# Mutations at the interface of a nanobody with a mussel CUB domain

The target is a CUB domain-containing protein from Mytilus galloprovincialis.

Target sequence: MSPNYPSNYYDNAVISWSHRTDEGRRFVILAIVIDLEETFDWLKVYHRPDKITELASWTGTLYSENVYSRDNYVYIEFTSDGSRTSMGFQIVVFPE

Starting nanobody sequence: QVQLVESGGGSVQAGGSLRLSCVASGDTLSNYLMGWFRQAPGKEREGVAALLAIAGFTYYADSVKGRFTVSLDNAKNTVYLQMNSLKPEDTALYYCAAVRLGEHGVVTEESFNYWGQGTQVTVSA

All structures and binding outcomes here are computed predictions, and none comes from an experiment.

## CDR2 and CDR3 on the target's strands

The binder bearing L52→M/Y59→R/V106→L (numbered sequentially along the chain) is predicted to stick to the target worse than the running best, here the starting design. M52 adds a contact with target V92, and L106 one with target V93. R59 forms a salt bridge with target E96 but gives up the tyrosine's hydrogen bond to target R25 and its packing against F94 and P95. Those losses may outweigh the gains.

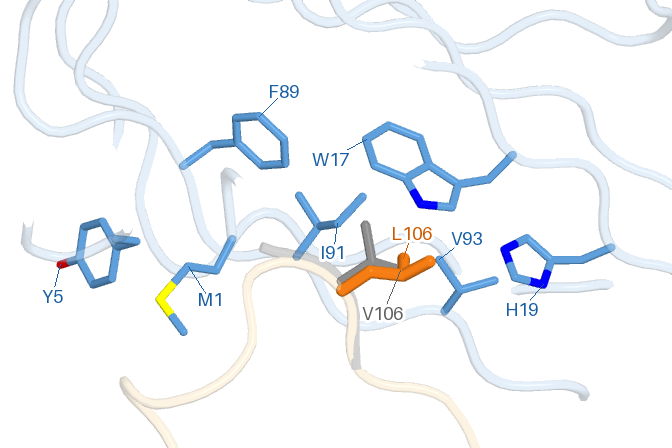
V106→L near target W17, I91 and V93, with the old side chain gray, the new one orange and target residues blue. Throughout, dashed lines are the polar contacts of just the one model drawn; the text goes by what most predictions agree on, which may be fewer bonds.

The E103→F/H104→Y variant is predicted to bind more avidly than the running best, and both mutations carry forward. H104 offered only a backbone hydrogen bond to target Q90, whereas Y104 nestles among target W17, H19, I76, I91 and V93 and hydrogen-bonds to H19. The pose shifts, and F103, replacing a glutamate that grazed target Q90, pairs its backbone with target I91. Burying a ring in this largely hydrophobic pocket plausibly drives the gain, although neither mutation is tested alone.

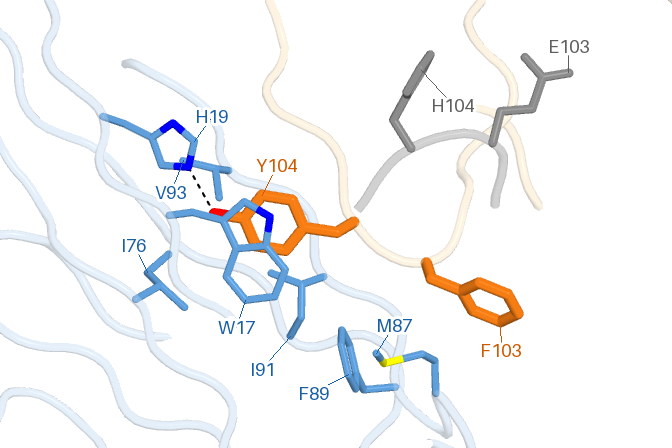
H104→Y and E103→F near target W17, H19, F89 and I91, with the old binder laid onto the new pose.

## The F94 patch and the W17 pocket

With the running best as the baseline, F57→L/F103→M/V107→I sharply lowers predicted affinity. F57 covered target V28, L30 and F94, while L57 merely brushes L30, and binder L33 and A50 also lose target F94. M103 and I107 keep their backbone bonds and find new packing, so the missing ring at 57 is the likelier cause.

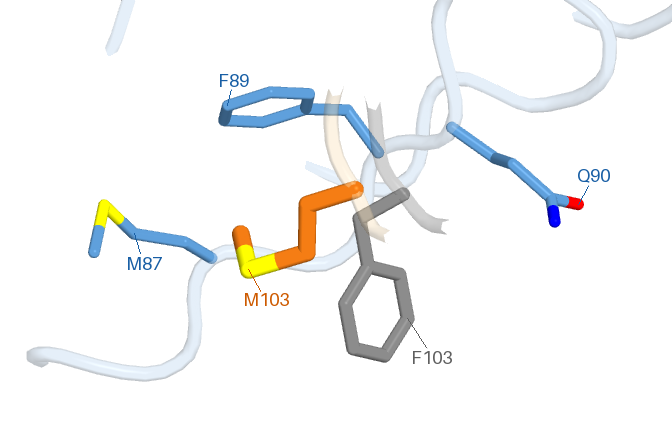
F103→M beside target M87, F89 and Q90.

The binder bearing Y59→H/Y104→W is predicted to stick far worse than the running best. Y59 lay against target F94 and E96, and Y104 occupied the pocket. Tryptophan may be too bulky there, but this candidate cannot be placed reliably, so contacts cannot explain the result.

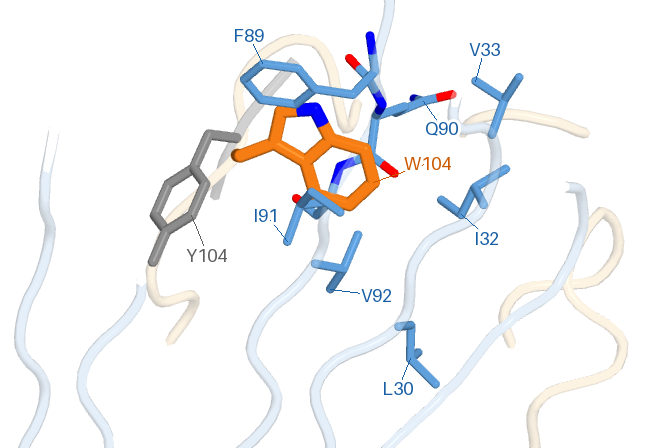
Y104→W, laid onto the earlier design's pose, near target I32, F89, Q90 and I91.

The F57→Y/G105→R/N113→D variant is expected to bind more avidly than the running best, and all three mutations carry forward. Y57 retains the packing on target V28, L30 and F94 and adds a hydrogen bond to E96, as suits a ring on a hydrophobic patch with an acidic rim. R105 keeps glycine's backbone bonds to target I91 and V93, and binder position 113 makes no lasting contact before or after. The new hydroxyl is a plausible explanation, but its effect is not isolated.

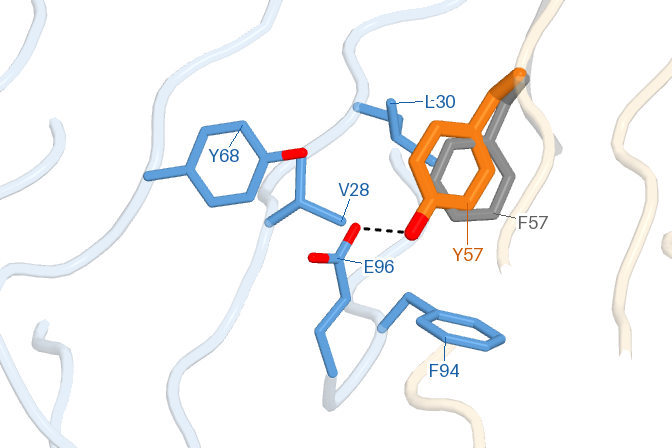
F57→Y among target V28, L30, Y68, F94 and E96.

Relative to the running best, Y57→G/Y59→F greatly lowers computed affinity. Glycine forfeits everything Y57 touched, and F59 keeps target F94 but loses E96. Binder L33 and A50 again lose target F94, suggesting that a ring at 57 helps seat this face of the nanobody.

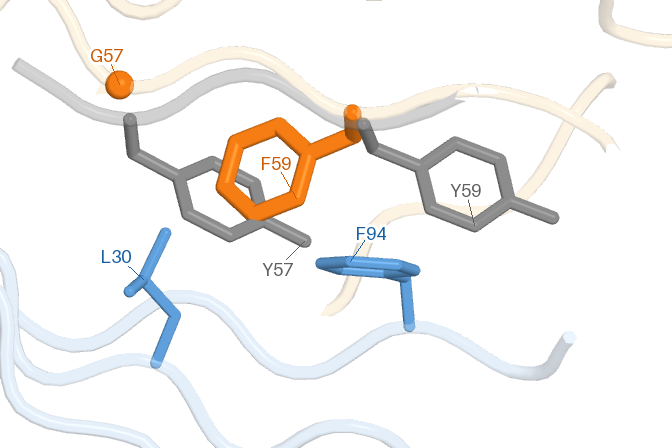
Y57→G and Y59→F near target L30 and F94, with the old binder laid onto the new pose.

## The CDR3 loop and its neighbors

The binder bearing I54→V/L101→R/V106→R is expected to stick far worse than the running best. I54 and L101 both rested on target I32, and V106 on target H19. Long, charged arginines may fit poorly where compact hydrophobic residues sat, though no dependable pose is available to show this.

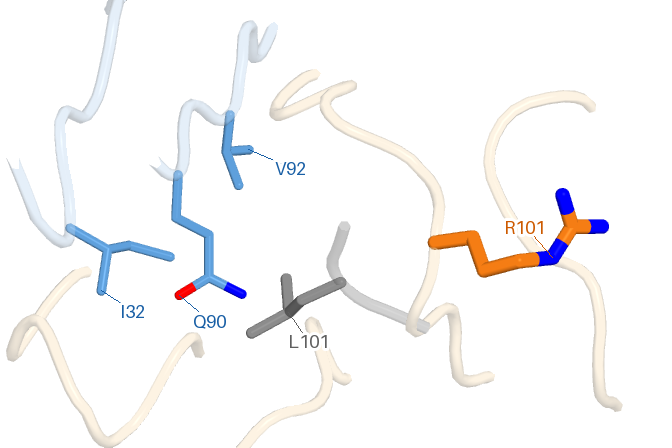
L101→R, laid onto the earlier design's pose, near target I32, Q90 and V92.

The Y104→H/R105→P variant is predicted to bind far less avidly than the running best. H104 leaves the pocket and returns to its backbone bond with target Q90. P105, which has no backbone NH to donate, keeps its bond to target I91 but loses that to V93. The pose shifts, apparently toward the starting alignment of CDR3, and binder Y57 loses its bond to target E96.

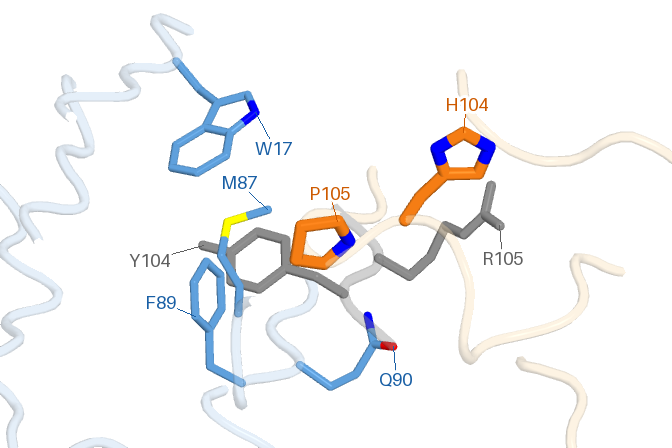
Y104→H and R105→P near target W17, M87, F89 and Q90, with the old binder laid onto the new pose.

Against the running best, L101→V/Y104→M/R105→W sharply lowers modelled affinity. M104 still reaches target W17, I76 and I91 but misses H19 and V93, suggesting that hydrophobicity alone does not replace tyrosine. W105 also loses the backbone bond to target I91, and V101 touches target V92 instead of I32.

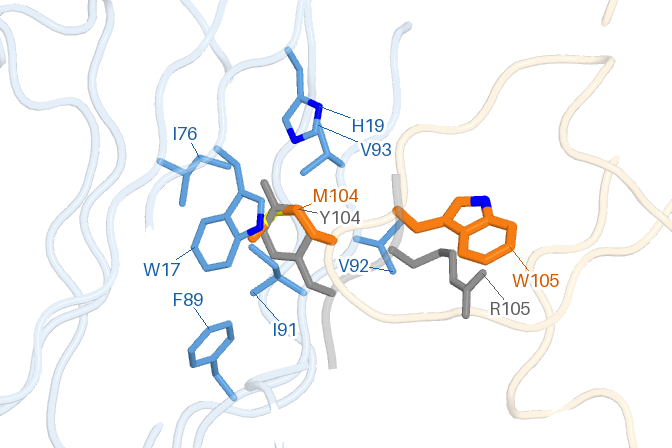
Y104→M and R105→W near target W17, H19, I76, I91 and V93.

The binder bearing Y57→V/Y104→N is predicted to stick far worse than the running best. V57 holds none of the tyrosine's contacts, while N104 leaves the pocket in a shifted pose and hydrogen-bonds to the backbone of target M87 and F89. These polar contacts seem a poor exchange for the packing of both rings.

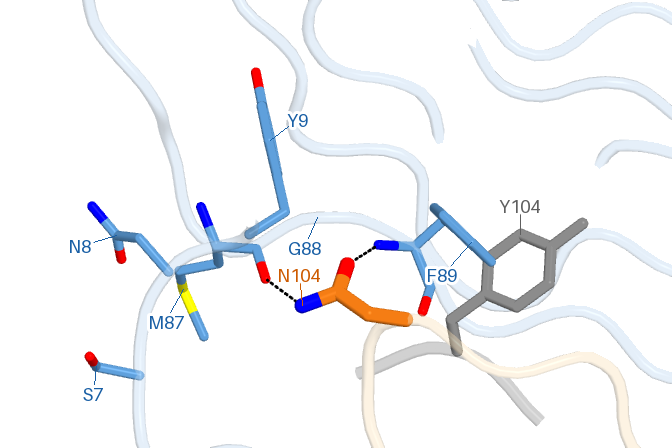
Y104→N near target Y9, M87 and F89, with the old binder laid onto the new pose.

## The CDR2 tip at target I32

The I54→F/Y59→S/F103→L variant is expected to bind far less avidly than the running best. F54 stays on target I32, and L103 keeps the backbone bond to target I91 while adding contact with F89. The short S59 reaches neither target F94 nor E96, and binder L33 and A50 lose F94 too, so uncovering that patch may explain the drop.

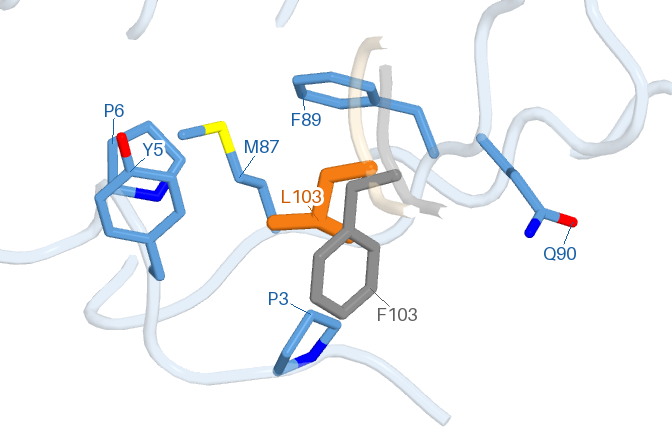
F103→L near target Y5, M87, F89 and Q90.

With the running best as the baseline, A55→F/Y104→E greatly lowers predicted affinity. F55 leans on target I32, which alanine only skimmed, but the pose shifts and E104 trades the pocket for a backbone bond to target Q90. The cost of burying a carboxylate probably keeps it out.

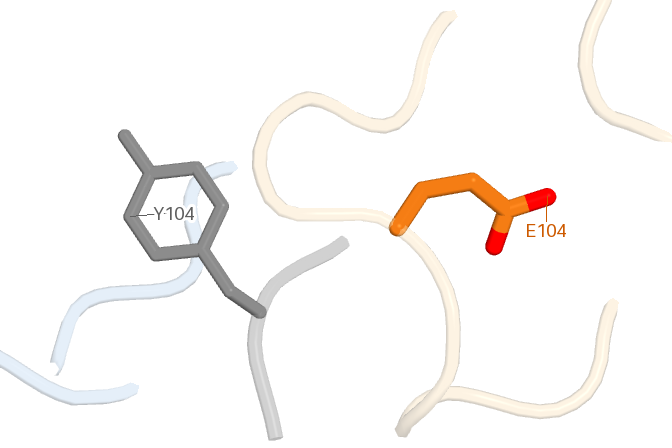
Y104→E, with the old binder laid onto the new pose and no target residue close enough to draw.

## Around target F94 and H19

The binder bearing L33→I/V106→S is predicted to stick about as well as the running best, which stays unchanged. I33 contacts target V92 in place of F94, and S106 replaces valine's packing against target H19 with a hydrogen bond. Both positions appear to tolerate modest changes.

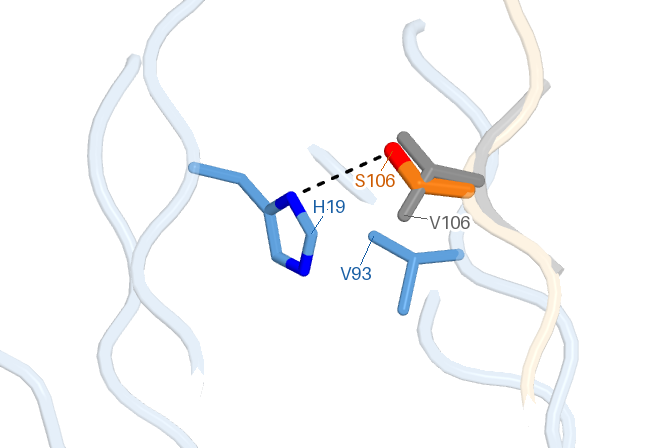
V106→S beside target H19 and V93.

The I54→F/Y57→F/R105→E variant is predicted to bind far less avidly than the running best. In a shifted pose, F57 keeps target L30 and F94 but loses V28 and the bond to E96. F54 still meets target I32, and E105 retains its backbone bonds. Since F57 served in earlier running bests, the added bulk at 54 or the charge reversal at 105 may also contribute.

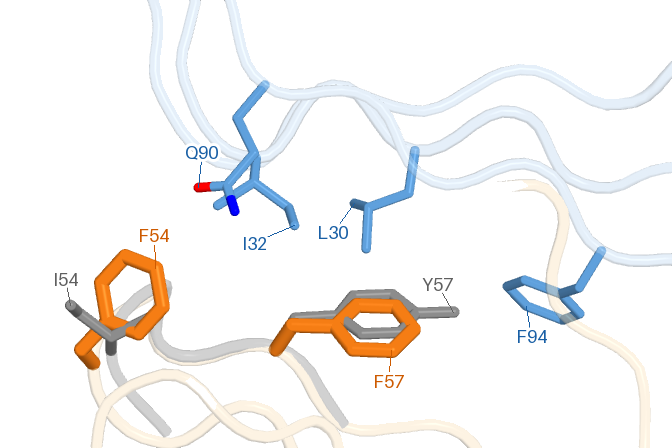
Y57→F and I54→F near target L30, I32, Q90 and F94, with the old binder laid onto the new pose.

Compared with the running best, L33→V/T108→V keeps predicted affinity at about baseline and is not carried forward. The shorter V33 scarcely reaches target F94, and binder position 108 has no persistent contact either way. The packing of L33 therefore seems dispensable.

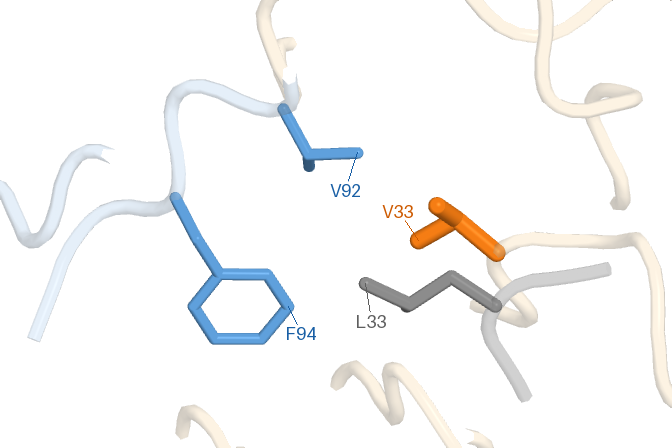
L33→V beside target V92 and F94.

The binder bearing L33→E/Y104→V/V106→F is predicted to stick far worse than the running best. E33 loses target F94, and V104 retains only W17 and I91 of the target's pocket. As the pose shifts, F106 spreads from target H19 onto W17, S18, F27, V74 and V93, while binder L52 leaves target L30 and I32. Broad new packing apparently cannot offset these losses.

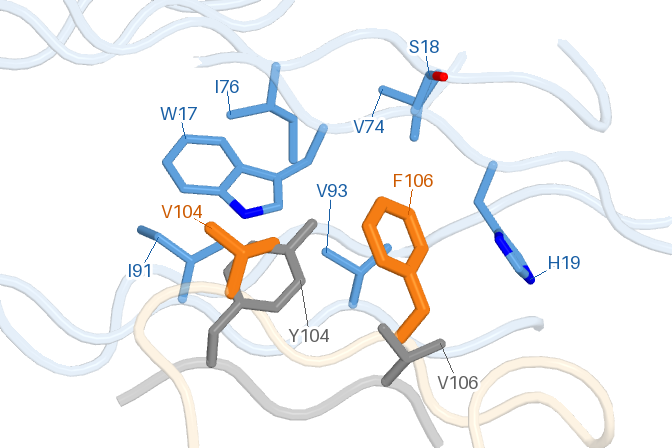
Y104→V and V106→F near target W17, H19, V74, I91 and V93.

## The whole interface

The best design overall carries F57→Y/E103→F/H104→Y/G105→R/N113→D. It is predicted to bind far better than the starting design, and its interface is modelled with confidence.

Final sequence: QVQLVESGGGSVQAGGSLRLSCVASGDTLSNYLMGWFRQAPGKEREGVAALLAIAGYTYYADSVKGRFTVSLDNAKNTVYLQMNSLKPEDTALYYCAAVRLGFYRVVTEESFDYWGQGTQVTVSA

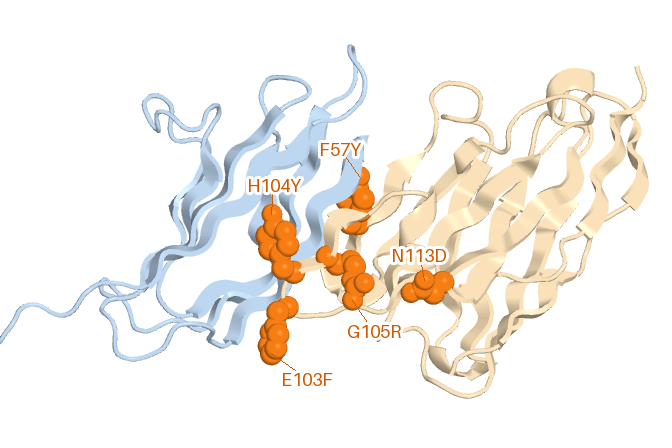
The final complex, with the target pale blue, the binder pale orange and side chains that differ from the start as orange spheres.

The predictions favor a binder that pairs its CDR3 backbone with a target strand and covers the nearby hydrophobic surfaces with tyrosines, although each position's role is inferred from combined mutations. Binder residues 103, 105 and 107 supply the backbone bonds to target I91 and V93. Y104 fills the pocket by target W17 and bonds to H19, while Y57 covers target V28, L30 and F94 and bonds to E96. Y59 adds packing on target F94 and E96, and aliphatic L52, I54 and L101 surround target I32.

Modest changes at binder positions 33, 106 and 108 appear tolerated. The predictions disfavor removing the ring at 57 and every tested replacement of Y59 or Y104, even an aromatic one. Less certainly, they argue against phenylalanine at 54, proline or glutamate at 105, and arginine at 101 or 106.